Interviewer: What stands out at this site on the Albugo 2Fe-2S ferredoxin?

Designer: A loop phenylalanine, surrounded by both chains of the starting antibody Fv. Structures and binding changes here all come from computational predictions, not measurements.

Interviewer: The target is: MWHRSVHINFKNPDDTIAQVKAHTGMSILEVAHQNEIELEGACESSMACSTCHVILEDDVYESLEPACEDEEDMLDMAFGLTDTSRLGCQVIVNKEMEGTTVSHLLSEILV

The starting Fv is: VH: EVQLVESGGGLVQPDGSLRLSCAVSGYTNIKVLVMNWIRQAPGKGLEWVASVLPYGITYYNPSVKGRITISRDDSKNTFYLQMNSLRAEDTAVYYCARGVLVLSGLVFVVWGQGTLVTVSS VL: DIQLTQSPSSLSASVGDRVTITCRASQSISKKFPKNSNWYQQKPGKAPKLLIYASDKLLSGVPSRFSGSGSGTDFTLTISSLQPEDFATYYCQQYGKKPLTFGQGTKVEIK

Co-folded model of the target and the binder:
Amino acid sequence: MWHRSVHINFKNPDDTIAQVKAHTGMSILEVAHQNEIELEGACESSMACSTCHVILEDDVYESLEPACEDEEDMLDMAFGLTDTSRLGCQVIVNKEMEGTTVSHLLSEILV
Amino acid sequence: EVQLVESGGGLVQPDGSLRLSCAVSGYTNIKVLVMNWIRQAPGKGLEWVASVLPYGITYYNPSVKGRITISRDDSKNTFYLQMNSLRAEDTAVYYCARGVLVLSGLVFVVWGQGTLVTVSS
Amino acid sequence: DIQLTQSPSSLSASVGDRVTITCRASQSISKKFPKNSNWYQQKPGKAPKLLIYASDKLLSGVPSRFSGSGSGTDFTLTISSLQPEDFATYYCQQYGKKPLTFGQGTKVEIK
């Protein structure tokens, strides 16, 4: 049961796609980090930032529990917000996400 | 290294139009860039004007909304600022800047040299 | 809109002095992201140059005599030992709310 997995497509702004194997119960942020996808997660799933902002497909977005007020407040601060935006730390992989595409903006570490 | 060169500034009459360009070099795929226009009136401070993000997402300062359009042409490695219905308060040096999304906000990490727009009656 | 007020608007200082510039927001920007300011240096006839991001993070290549601090409504830029190349105008910028806004600037002049 907890070993069930789906395939998720991470889409970069340059239109390249990385398909990864994702275990149900993991957050999109956790999946991205385990697969070296450049999705920032400065607050490590605490909803203290909007750096893990992702853009979902309509059907997946509508299938999720609505974002709580704290998540909506964080998203309001994000650049690139869309009608199907969520925080990747709050989106938990489920079996209905097989083959879905998750889009994100690249974040750079300033060095 | 990324370099930004603005062009298209000049003298324009009130209610006129002008298109500014920002040529990007040192980067092969500008689709991932967050590009911005910031202006500075003579002797004054900085004002954010507009941003264009990947996926065609744009943001505008309310002070210029409806008169200014930011756009990109990825095949020419160029970003544009179309300015219409220009007024005296639009007189400024216009900088294009590469932005980076850090945490919840936008940081302007590389700036061009600027191009002067003068709106004179 | 968030108005940022820098203090002082100008100052005169000697090489080696400790310089402190403050930036105050007209209202609380974010309690969840209290470190939401950037600092830029601008010399006459030149474009601004980023020094500090996220209130206290030094951009790579910027001398360690520059530091930033503060959160919420009050932010500070400090130059621990002023050098000849540091005579310039400094701007704070907030990104906690749209539209993005800058302080009015602080001109640092040679005494």
């Amino acid at each position: 049961m907890w070993h069930r997995s789906v395939h998720i497509n991470f889409k970069n702004p340059d239109d390249t796609i990385a398909q990864v194997k994702a275990h149900t119960g993991m957050s999109i942020l956790e999946v991205a980090h385990q697969n070296e996808i450049e999705l920032e997660g400065a607050c490590e799933s605490s909803m203290a930032c909007s750096t893990c902002h992702v853009i979902l497909e309509d059907d997946v977005y509508e299938s999720l529990e609505p974002a709580c007020e704290d998540e909506e407040d964080m998203l309001d601060m994000a650049f690139g917000l869309t009608d199907t935006s969520r925080l990747g730390c709050q989106v938990i992989v489920n079996k209905e996400m097989e083959g879905t595409t998750v889009s994100h903006l690249l974040s750079e570490i300033l060095v | 290294e990324v370099q930004l060169v603005e062009s298209g500034g000049g003298l324009v009459q009130p209610d006129g139009s002008l298109r500014l360009s920002c040529a990007v070099s040192g980067y092969t795929n500008i689709k991932v860039l967050v590009m911005n226009w910031i202006r500075q009136a003579p002797g004054k401070g900085l004002e954010w004007v507009a941003s264009v993000l990947p996926y065609g997402i744009t943001y505008y300062n309310p002070s210029v909304k409806g008169r200014i359009t930011i756009s990109r042409d990825d095949s020419k490695n160029t970003f544009y600022l179309q300015m219409n219905s220009l007024r005296a308060e639009d007189t400024a040096v216009y900088y294009c800047a590469r932005g980076v999304l850090v945490l919840s906000g936008l940081v302007f990490v590389v700036w061009g040299q600027g191009t002067l727009v003068t709106v004179s009656s | 809109d968030i108005q940022l007020t820098q203090s002082p608007s100008s100052l005169s200082a000697s090489v080696g002095d400790r310089v402190t510039i403050t930036c105050r927001a007209s209202q609380s920007i974010s309690k969840k992201f209290p470190k939401n300011s950037n600092w830029y240096q601008q010399k006459p006839g030149k474009a601004p140059k980023l020094l500090i991001y996220a209130s206290d993070k030094l951009l790579s290549g910027v001398p360690s005599r520059f530091s930033g601090s503060g959160s919420g409504t009050d932010f500070t830029l400090t130059i621990s030992s002023l050098q000849p190349e540091d005579f310039a105008t400094y701007y704070c910028q907030q990104y906690g709310k749209k539209p993005l806004t800058f302080g009015q600037g602080t001109k640092v002049e040679i005494k």

Designer: That phenylalanine is F79. Numbering runs sequentially along each chain. H: and L: mark the antibody's heavy and light chains; unprefixed residues are the target's.

Interviewer: Would you order H:V100S + L:K98D over the starting design?

Designer: Predicted binding is about the same, so the start stays. Serine in CDR-H3 only grazes E108 and L110, where valine packed, and the CDR-L3 aspartate loses lysine's hold on A78 and F79. New CDR-H2 contacts may compensate.

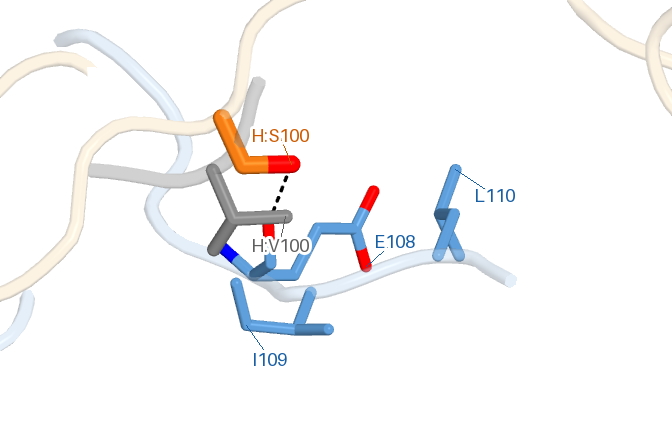
H:V100S beside E108, I109 and L110, with the old side chain gray, the new orange and the target blue. In every panel, a dashed line is a polar contact in that particular model; the description keeps to bonds found in a majority of the models.

Interviewer: Does H:Y59W + L:L100M improve complementarity?

Designer: No, predicted binding worsens, with no reliable pose. Both original residues pack on F79, and the CDR-H2 tyrosine also hydrogen-bonds to the G80 and L81 backbone. Tryptophan may be too bulky, though either mutation could be responsible.

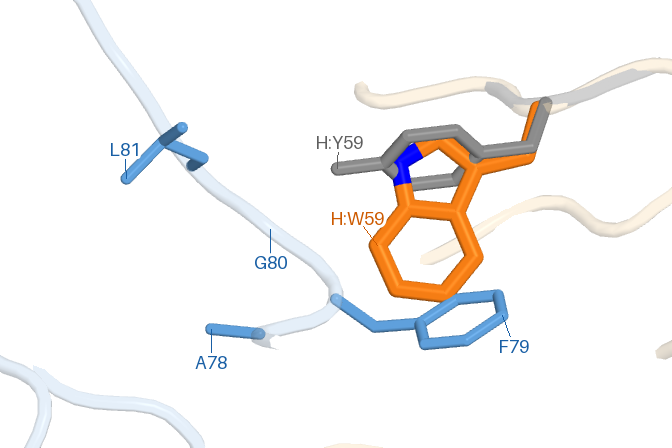
H:Y59W, laid onto the earlier pose, near A78, F79, G80 and L81.

Interviewer: Tighter or looser after H:P54D?

Designer: Looser, the model predicts, and the placement becomes uncertain. This CDR-H2 proline rests against P13 and L105. Aspartate probably brings a charge into a nonpolar spot while relaxing the loop's shape.

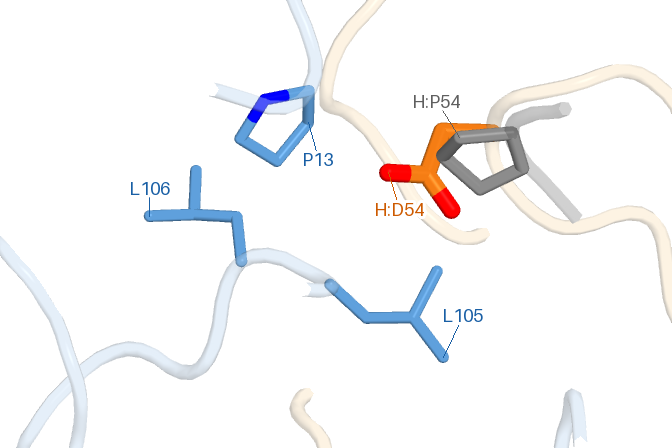
H:P54D with P13, L105 and L106.

Interviewer: Is H:N29Q + H:S104A a better order than the running best?

Designer: It's computed to bind about the same. H:29 in CDR-H1 only brushes D14 either way, while H:104 in CDR-H3 trades packing on M77 for S50. Neither mutation is kept.

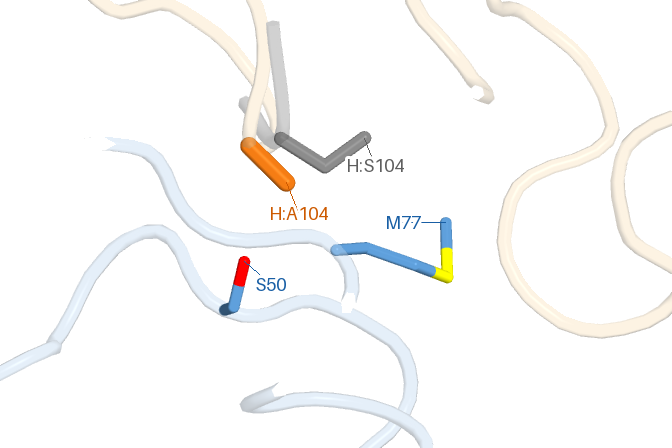
H:S104A with S50 and M77.

Interviewer: Does H:V32W + H:P54M + L:S60V make a better fit?

Designer: No, modelled binding drops and no dependable pose emerges. H:V32 and H:P54 sit together against P13, while L:S60 holds V111. Larger side chains may crowd P13, but the three effects can't be separated.

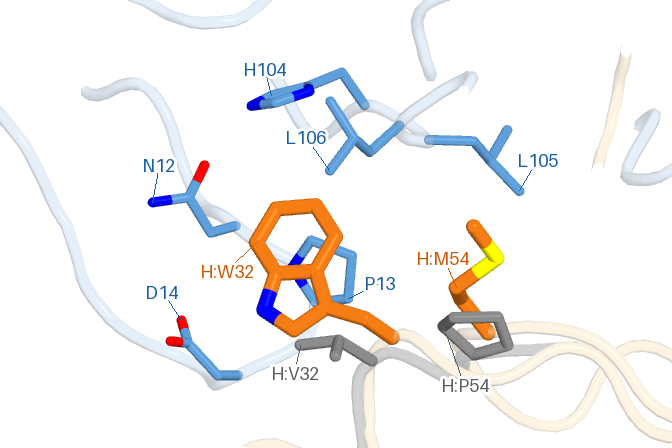
H:V32W + H:P54M near N12, P13, D14 and H104 to L106.

Interviewer: Tighter or looser with H:S104G?

Designer: Tighter in the prediction, making this the running best. Serine packed on M77; glycine merely skims it, along with S50, T51 and F79. Elsewhere, L:L59 gains L110. Perhaps losing the side chain lets CDR-H3 settle, which alanine may not allow.

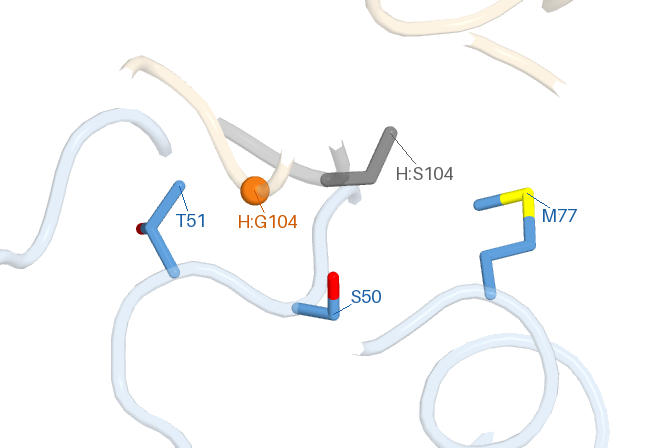
H:S104G with S50, T51 and M77.

Interviewer: Should I order H:L53Y + H:L101V?

Designer: It's predicted to bind far worse, without a trustworthy pose. Both leucines, in CDR-H2 and CDR-H3, pack on F79, and H:L101 also reaches L105. Enlarging one while shortening the other plausibly spoils the pocket around F79.

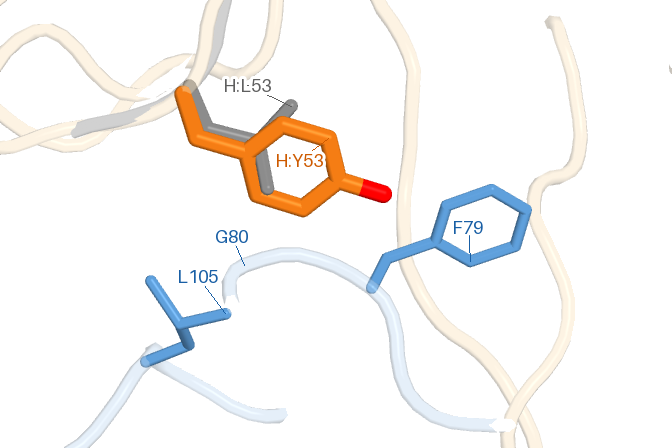
H:L53Y with F79, G80 and L105.

Interviewer: Does H:Y59H + L:Y95Q improve complementarity?

Designer: Yes, predicted binding improves, and both carry forward. Histidine gives up tyrosine's backbone hydrogen bonds here but packs on F79 and G80, while H:W48 and H:S51 join in around F79. L:95 in CDR-L3 has no steady contact before or after. Smaller residues may let the pocket close, though neither earns sole credit.

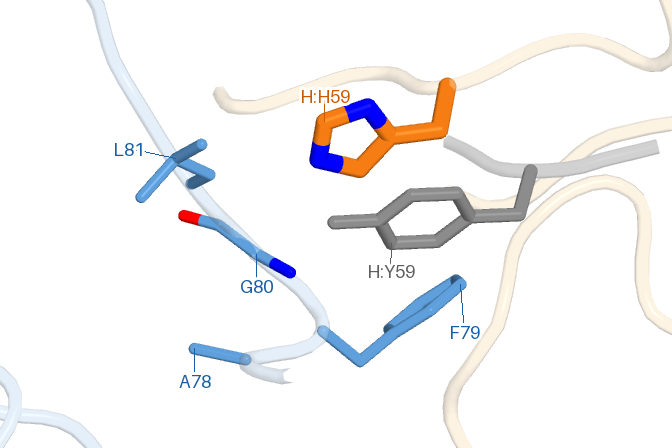
H:Y59H with A78, F79, G80 and L81.

Interviewer: Tighter or looser after H:L101I + L:G96D?

Designer: Neither, by the model, so the running best stands. Isoleucine loses F79 but retains L105 and the backbone hydrogen bond to E108. L:96 in CDR-L3 hardly reaches D76 or M77 either way.

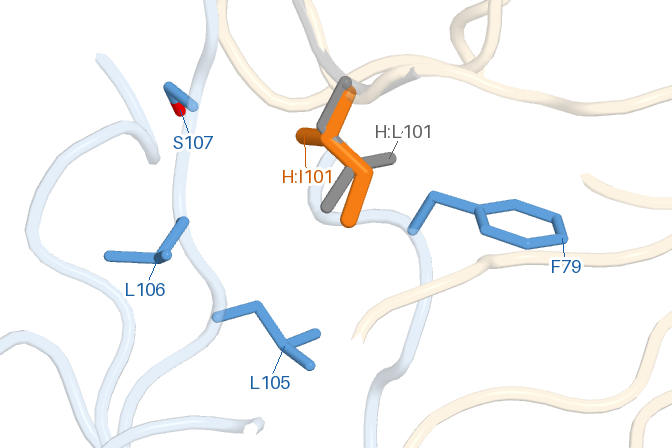
H:L101I with F79, L105, L106 and S107.

Interviewer: Is L:S30R worth ordering?

Designer: It's expected to bind worse than the running best. Serine and arginine both pack on M77 from CDR-L1, so the contacts don't explain the drop. Arginine finds no salt bridge despite the acidic helix there.

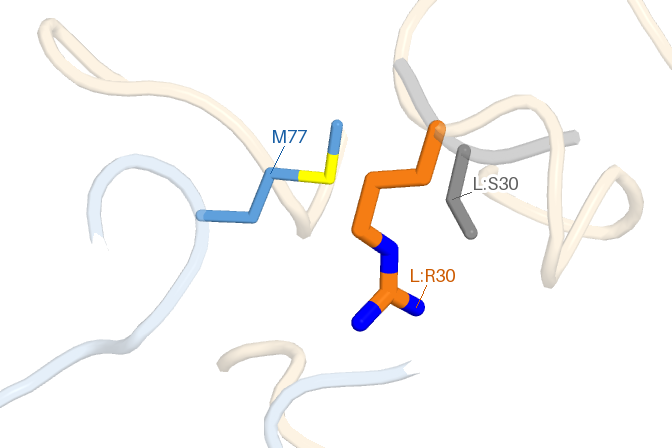
L:S30R with M77.

Interviewer: Does L:K98N improve the fit?

Designer: Yes, computed binding improves, and it becomes the running best. Both residues pack on F79, leaving the cause unclear. A short, neutral amide may suit this spot better than a charge; aspartate, in its earlier pairing, lost contact.

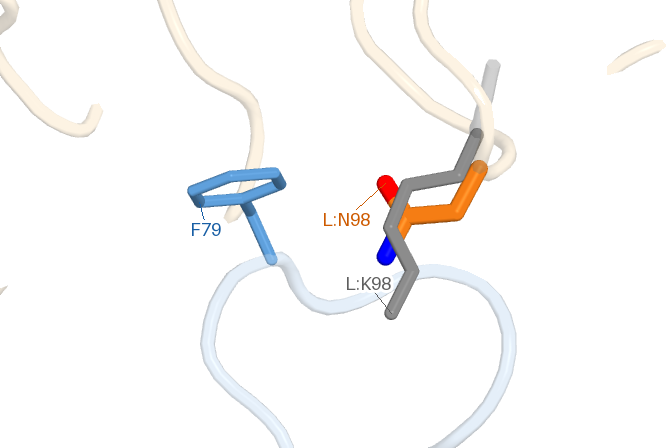
L:K98N with F79.

Interviewer: Tighter or looser with H:Y27L + H:V100A + L:K97R?

Designer: Predicted tighter, and all three are kept. H:27 in CDR-H1 has no steady contact either way, and alanine keeps E108 but loses L110. In CDR-L3, arginine reaches M77 where lysine held nothing. That may help, but it isn't tested alone.

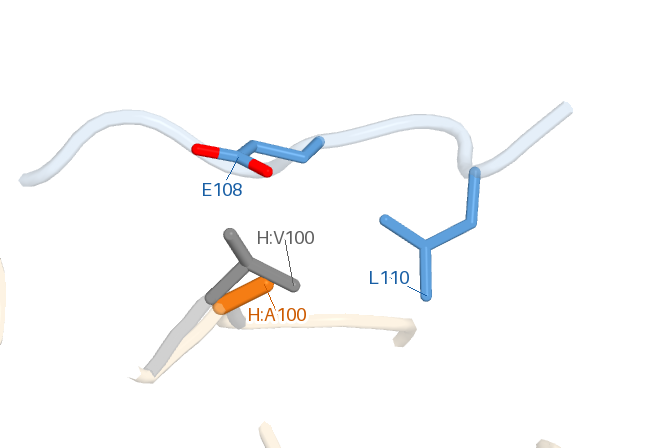
H:V100A with E108 and L110.

Interviewer: Would you order H:N29Y + L:F33I + L:G96Q?

Designer: Modelled binding is worse than the running best's. Tyrosine gains packing and a backbone hydrogen bond at D14, but H:K31 loses that residue. L:33 in CDR-L1 shifts from A48 to C49, and glutamine makes only glancing contact. Losing the aromatic ring might outweigh the gain.

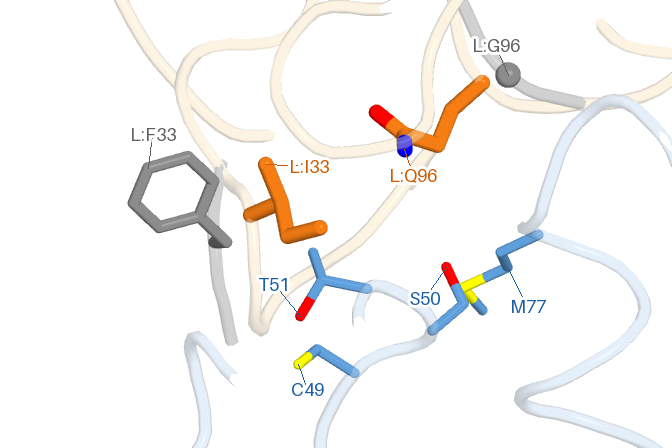
L:F33I + L:G96Q near C49, S50, T51 and M77, with the old binder laid onto the new pose.

Interviewer: Does H:Y55H + L:P99L improve complementarity?

Designer: Yes, predicted binding improves, giving a new running best. The CDR-H2 histidine touches fewer residues than tyrosine but keeps the H104 backbone hydrogen bond and adds one to D15. L:99 has no steady contact before or after, yet L:I29 gains D76 and L:S30 hydrogen-bonds to D73. Replacing proline may let the light chain's loops shift; either mutation could contribute.

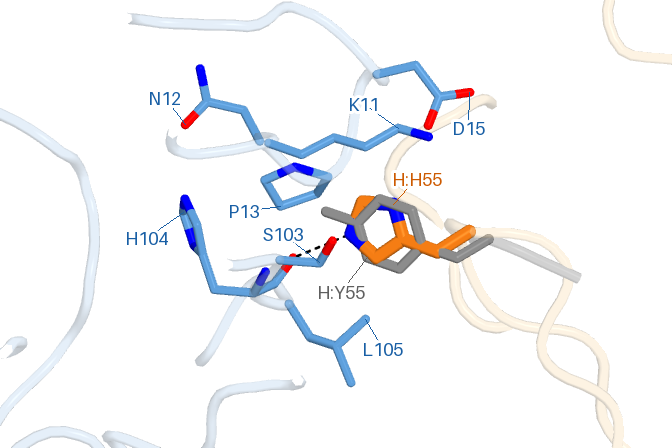
H:Y55H with K11, N12, P13, D15, S103, H104 and L105.

Interviewer: Tighter or looser after L:S30H + L:R97N?

Designer: Neither, in the prediction, so both are dropped. Histidine loses serine's hydrogen bonds to D73, and asparagine loses the salt bridges arginine now makes with E72 and D76. L:K35 picks up D76 and L:F33 gains D70 and D73, possibly compensating.

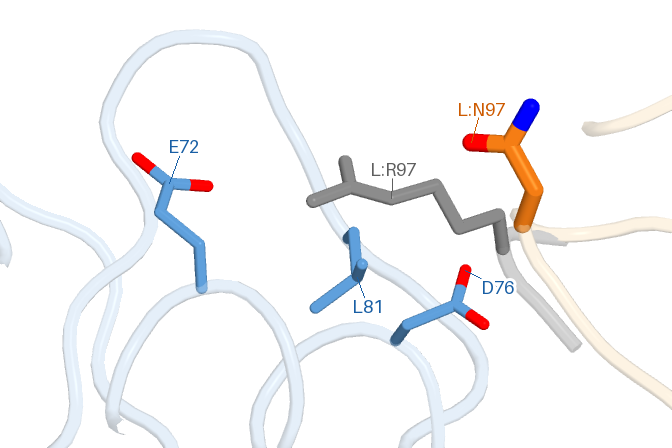
L:R97N with E72, D76 and L81.

Interviewer: Which design comes out best overall?

Designer: The one carrying H:Y27L + H:Y55H + H:Y59H + H:V100A + H:S104G + L:Y95Q + L:K97R + L:K98N + L:P99L. It's predicted to bind far better than the start, with a confidently modelled interface.

Its sequence is: VH: EVQLVESGGGLVQPDGSLRLSCAVSGLTNIKVLVMNWIRQAPGKGLEWVASVLPHGITHYNPSVKGRITISRDDSKNTFYLQMNSLRAEDTAVYYCARGALVLGGLVFVVWGQGTLVTVSS VL: DIQLTQSPSSLSASVGDRVTITCRASQSISKKFPKNSNWYQQKPGKAPKLLIYASDKLLSGVPSRFSGSGSGTDFTLTISSLQPEDFATYYCQQQGRNLLTFGQGTKVEIK

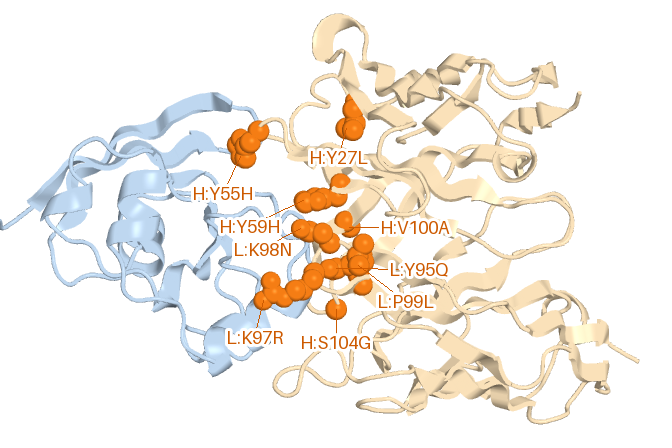
The whole final complex, target pale blue and binder pale orange, with side chains that differ from the start as orange spheres.

Interviewer: So what does this target want from a binder?

Designer: The predictions favor a largely nonpolar pocket around F79, lined by H:W48, H:L53, H:L101, H:L106 and L:L100. At its rim, modest polar residues, H:H59, L:Q95 and L:N98, hydrogen-bond to the backbone of A78, G80 and L81. P13 suits compact packing from H:V32 and H:P54, with H:H55 reaching D15 and H104. Glycine is favored at H:104.

The acidic helix takes hydrogen bonds from CDR-L1 and salt bridges from L:R97, though that arginine appears replaceable. On the target's tail, H:R98 pairs with E108, while H:V102, H:V109, L:Y53 and L:L59 cover L110.

The predictions argue against aspartate at H:54 and arginine at L:30 and, less certainly because those mutations come in combinations, against extra bulk beside F79 or P13.